# A minibinder against UDP-glucose 4-epimerase

The target was a bacterial UDP-glucose 4-epimerase (Terrabacteria group), the enzyme that interconverts UDP-glucose and UDP-galactose. The sequence used may represent a single domain. The site comprised a stretch of β-sheet with neighboring helices and loops.

Target sequence: MMKWVSRADGVRYVSLRYFNAAGALSDGSIGEDHKTETHLIPLILQVPNGKRAHITIYGDDYKTPDGTCLLNYIHVVDLADAHVLALEYLRKGGESDIFNLGDGQGFSVKEMIAAAEKATGKKIAAEIGARRAGDPAQLIASSDKARRILGWQPHFTDVEEIIAMAWKWHEKHPAGYGE

The starting minibinder had 94 residues and could not be placed on the target with confidence.

Starting sequence: QSSRLLLYPPLTEETDPDILRGLYRDIKALAEEDFDSEEERMEALARIFAKHFPEDARRVVFFEPKPETAEGDAAAWKNYLGSIAPQIGDLLRR

All structures and outcomes described here were computed, and none was measured. Each variant was made from, and compared with, the best design up to that point, called the reference.

## Strand 2 and the loop leading into it

The predicted binding verdict on R58G+D73E was a large improvement. The binder now had a defined pose, with its loop residue Gly58 grazing target Gly10, Arg12 and Leu90, while Glu73 in helix 3 made no consistent contact. Removing a long, positive side chain near target Arg12 may have relieved crowding or repulsion, but neither edit was tested alone. This variant became the reference.

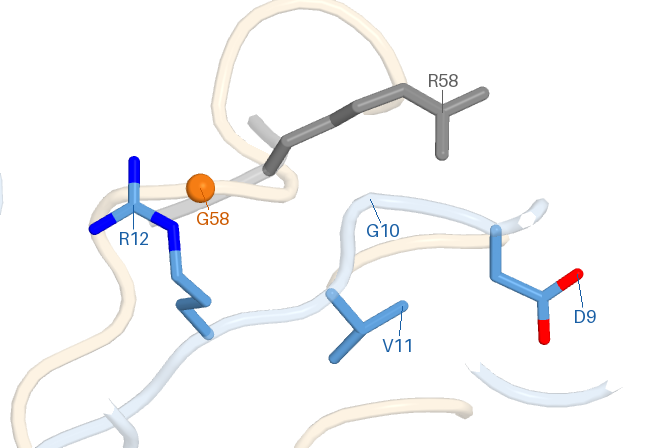
R58G near target Asp9, Gly10, Val11 and Arg12, with the old side chain gray, the new one orange and target residues blue. Throughout, dashed lines are the polar contacts of just the one model drawn; the text counts only contacts that most of the models share.

With G58W in place, predicted binding was far weaker than for the reference. Glycine had sat lightly against target Gly10, Arg12 and Leu90, whereas the tryptophan variant had no reliable pose. This loop position probably lacked room for a bulky side chain or needed glycine's backbone freedom. Gly58 stayed.

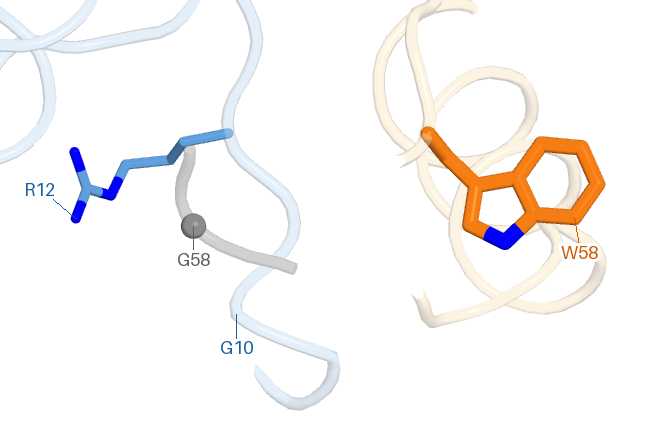
G58W laid onto the reference pose, beside target Gly10 and Arg12.

Following V61E+E64R, the binder was expected to bind much more weakly. In strand 2, Val61 had packed against target His83, Ala86 and Leu87. Glu64 had formed a salt bridge with target Arg17, a hydrogen bond to Ser15 and backbone bonds with Leu16 and Tyr18. The variant could not be positioned confidently and was dropped. A buried charge at position 61, repulsion from target Arg17 at position 64, or both could have been responsible.

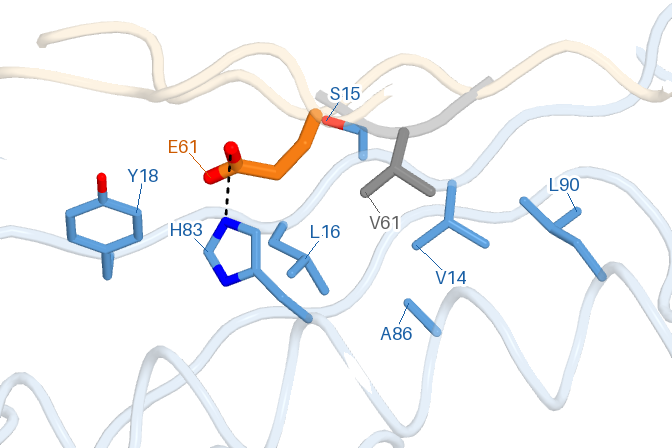
V61E among target Val14, Leu16, His83, Ala86 and Leu90.

What R59A did to modelled binding was weaken it greatly. Both arginine and alanine at this loop position rested on target Leu90, so the contact changes lay elsewhere. Binder Glu39 and Val60 lost contacts with target Tyr13, a backbone bond to target Arg12 passed from Ala57 to Gly58, and Phe35 and Ala44 met target Met2. Arg59 may have helped to seat the binder as a whole, and it was retained.

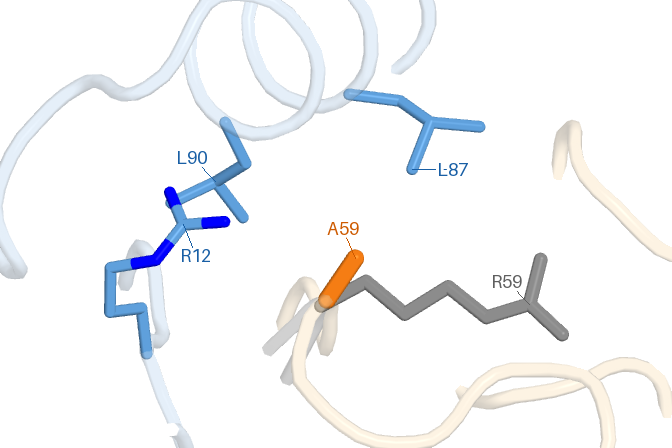
R59A with target Arg12, Leu87 and Leu90.

## Helix 2 and the N-terminal segment

Per the model, A46N lowered affinity sharply. Ala46 in helix 2 had lain against target Tyr13, and with asparagine no dependable pose emerged. A larger, polar side chain probably fitted poorly where the helix approached the aromatic ring. The edit was discarded.

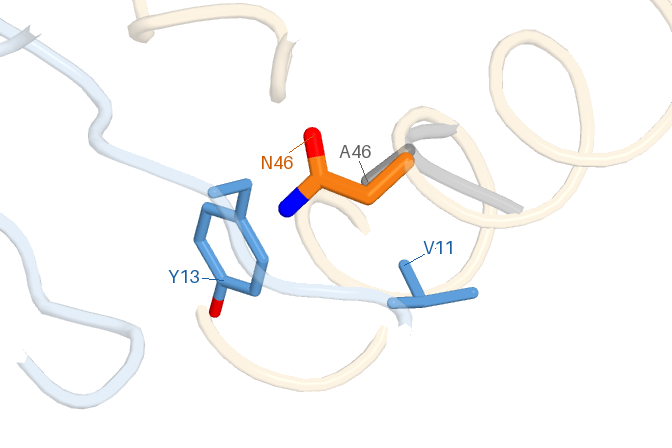
A46N laid onto the reference pose, beside target Val11 and Tyr13.

Judged against the reference, Y8A conferred diminished predicted binding. Tyr8 in strand 1 had packed against target Leu87, while alanine only brushed Leu87 and His83. Helix 2 also lost some packing against target Tyr13 and Ser15. New contacts from binder Phe62 to target Tyr13 and from Thr69 to target Gly134 apparently did not make up for these losses, and Tyr8 was kept.

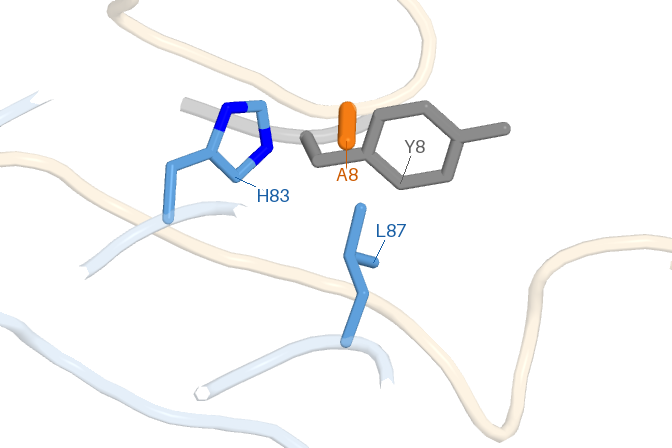
Y8A with target His83 and Leu87.

For R4D, the computed binding verdict was about steady. Arg4, in a binder loop, had only skimmed target Gly28 and Ser29, and aspartate made no lasting contact. The position seemed too peripheral for a charge reversal to matter. The reference was unchanged.

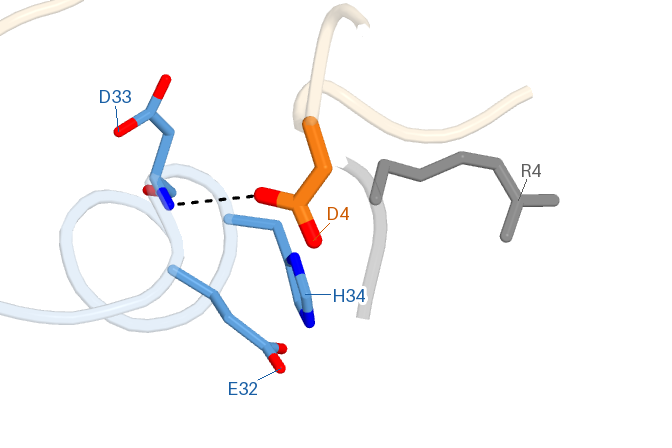
R4D near target Glu32, Asp33 and His34, with the reference binder laid onto the variant's pose.

## Strand 2 and the loop beyond it

With F63V in place, binding was predicted to be stronger than for the reference. Phe63 in strand 2 had contacted target Leu16, Tyr18, Leu79 and His83, and valine kept all but His83. The contacts alone did not explain the gain. A compact, β-branched residue favors strand geometry and may have fitted this hydrophobic patch more easily. This variant became the reference.

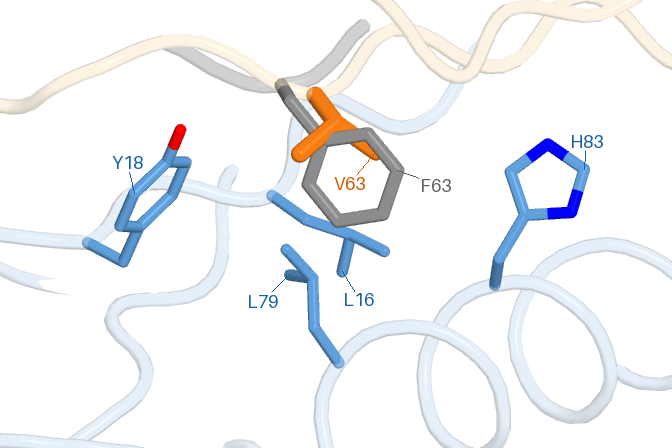
F63V among target Leu16, Tyr18, Leu79 and His83.

Following K66L, the binder was expected to bind about as strongly as before. Leucine preserved this loop residue's packing against target Arg17, Tyr18, Phe19 and Asn100, along with its backbone bond to Tyr18. It removed a positive charge near Arg17, but the salt bridge from binder Glu73 to that arginine also disappeared. The effects may have cancelled, and Lys66 remained.

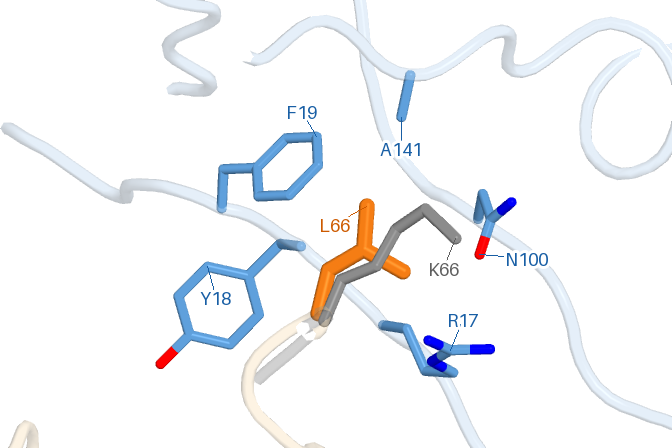
K66L with target Arg17, Tyr18, Phe19, Asn100 and Ala141.

What V60F did to predicted binding was weaken it. Phenylalanine kept the strand's backbone bonds to target Arg12 and Val14 and its contact with Tyr13, and it also reached Val11. Binder Phe62 gained packing against target Tyr13, but Arg47 lost target Val11 and Arg59 lost target Leu90. The larger ring may have made room for itself at its neighbors' expense, so Val60 stayed.

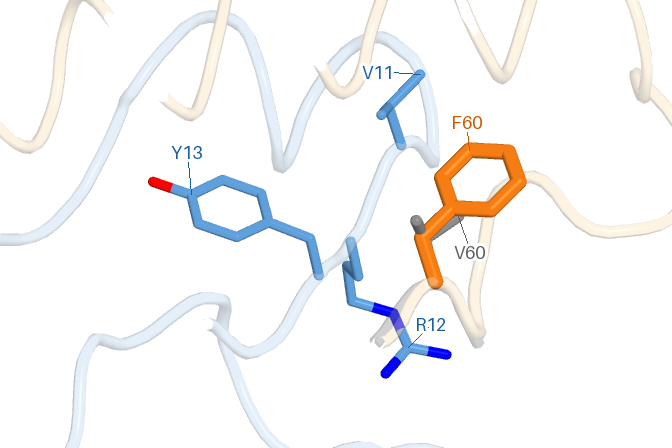
V60F beside target Val11, Arg12 and Tyr13.

According to the model, P65S lowered affinity. At the end of strand 2, proline had lightly touched target Tyr18, and serine grazed both Tyr18 and Phe19. Target Arg17 lost its salt bridge to binder Glu73, although it also escaped the like charge of binder Arg41. Proline's rigidity may have mattered more than its direct contact, and it was retained.

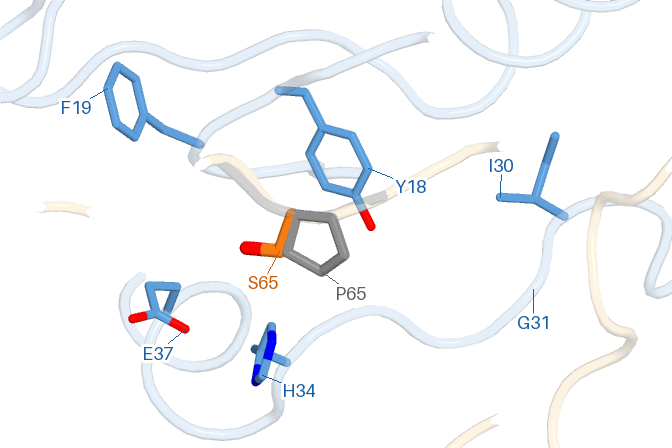
P65S near target Tyr18, Phe19, Ile30 and Gly31.

## Helix 2 and strand 2 against the target's sheet

Compared with the reference, Y8L+M42Y conferred greatly diminished binding in the model. Tyr8 had rested on target Leu87, and Met42 in helix 2 on target Tyr13 and Ser15. With both replaced, the binder had no trustworthy placement. Tyrosine might have crowded the sheet, or leucine might have replaced the aromatic ring poorly, but the effects could not be separated. Neither edit was kept.

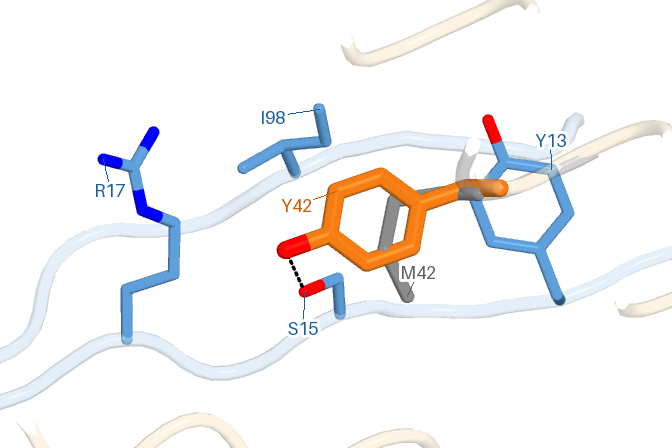
M42Y with target Tyr13, Ser15, Arg17 and Ile98.

The predicted verdict on M42I was essentially no change in binding. Isoleucine maintained methionine's contacts with target Tyr13 and Ser15 and added Ile98. A similarly sized hydrophobic residue thus appeared acceptable, though the added contact brought no clear benefit. The reference kept Met42.

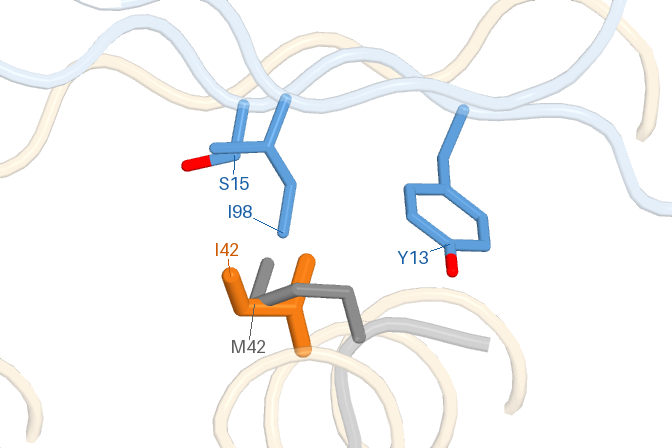
M42I with target Tyr13, Ser15 and Ile98.

With F62S in place, modelled binding was far weaker than for the reference. The backbone of Phe62 had paired with target Val14 and Leu16. In the variant the pose shifted, and serine instead touched target Tyr18 and hydrogen-bonded to His83. Binder Leu5 and Tyr8 gained packing on the target helix, while Ala57 lost its backbone bond to target Arg12 and Arg47 left target Val11. The phenyl ring probably helped hold strand 2 in position for pairing, and it was kept.

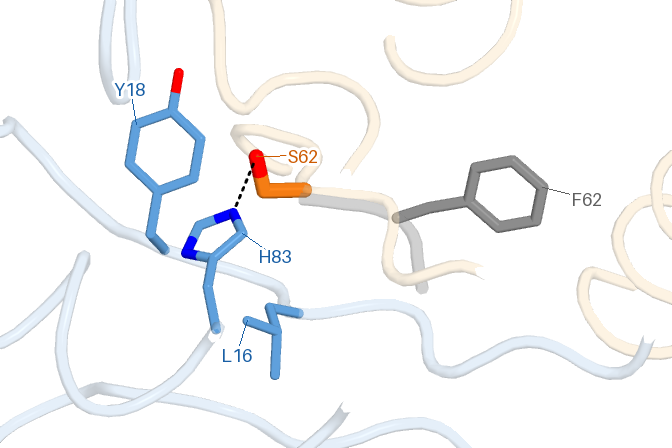
F62S near target Leu16, Tyr18 and His83, with the reference binder laid onto the variant's pose.

Following E39K+A46L, the binder was predicted to bind much more weakly. Both helix 2 residues had engaged target Tyr13, Glu39 through a hydrogen bond involving the backbone and Ala46 through packing. The variant found no convincing pose and was set aside. Extra bulk at position 46 would agree with A46N, but the charge reversal could also have contributed.

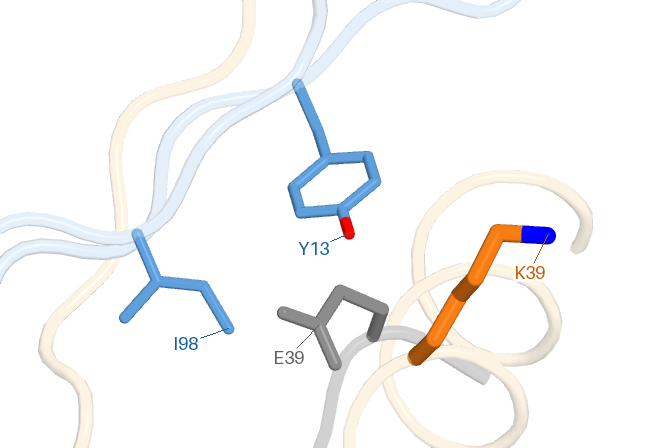
E39K laid onto the reference pose, near target Tyr13 and Ile98.

What A46W did to computed binding was weaken it severely. Alanine's contact with target Tyr13 again gave way to an uncertain pose. Because polar asparagine and aromatic tryptophan each had this effect alone, size seemed a likelier cause than polarity. Ala46 stayed.

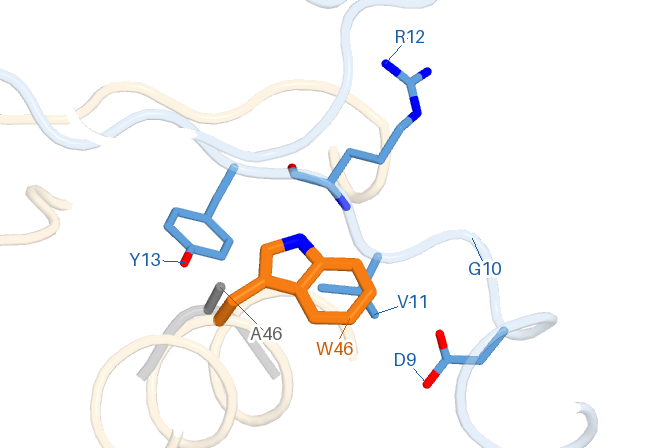
A46W laid onto the reference pose, beside target Asp9 through Tyr13.

Per the model, E64M probably boosted affinity. Methionine gave up glutamate's salt bridge to target Arg17, its hydrogen bond to Ser15 and its backbone bond with Tyr18. It still paired with target Leu16 and packed against Arg17, and both it and binder Pro65 gained backbone hydrogen bonds to that arginine. Binder Arg41 no longer sat close to Arg17, though Glu68 approached the like charge of target Asp135. A flexible, nonpolar neighbor may have let the arginine settle against the binder's backbone. This variant became the reference.

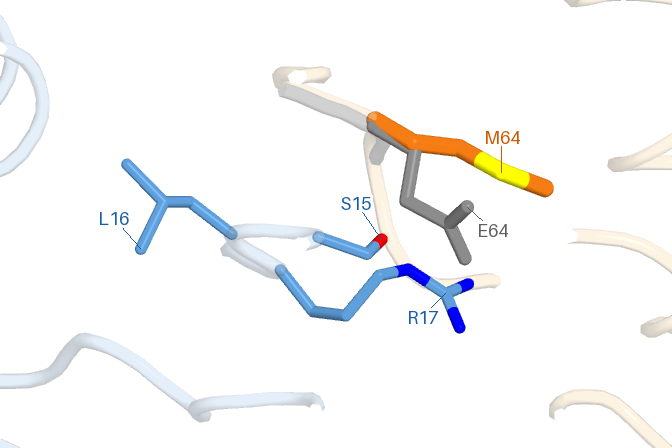
E64M with target Ser15, Leu16 and Arg17.

## The whole interface

The best design overall carried R58G+F63V+E64M+D73E. It had a confidently modelled interface and was predicted to bind far better than the start.

Final sequence: QSSRLLLYPPLTEETDPDILRGLYRDIKALAEEDFDSEEERMEALARIFAKHFPEDAGRVVFVMPKPETAEGEAAAWKNYLGSIAPQIGDLLRR

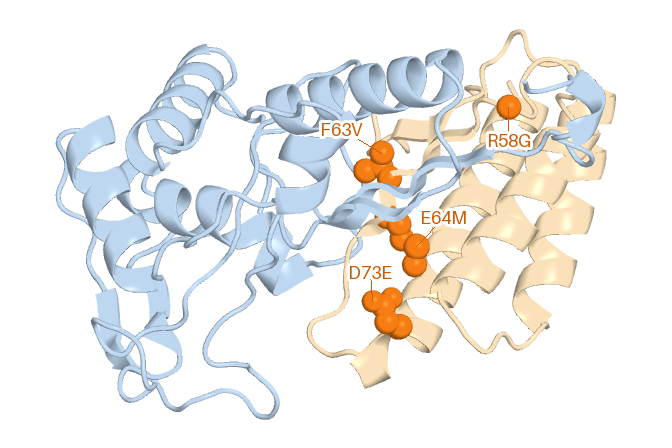
The final complex, with the target pale blue, the binder pale orange and side chains that differ from the start as orange spheres.

The predictions favored a binder that extended the target's sheet, with the backbone of binder residues 57 to 66 pairing along target Gly10 to Tyr18. The preferred entry loop had glycine at 58 and arginine at 59. In the strand, valine did better than phenylalanine at 60 and 63, and Val61 covered the target helix at His83, Ala86 and Leu87. Phe62 and Pro65 appeared to support the strand's shape. Beside target Arg17, methionine at 64 was preferred to glutamate, while binder Glu38 and Glu73 supplied the salt bridges in the final model.

Around that strand, the predictions favored a small alanine at 46 against target Tyr13, a medium hydrophobic residue at 42, and tyrosine at 8 to reach target Leu87. Binder positions 4 and 66 tolerated the changes of charge tried. The predictions argued against bulk at 46, 58 or 60, alanine at 8 or 59, and serine at 62 or 65. Charge at 61 also looked unfavorable, although it was tested only alongside another edit.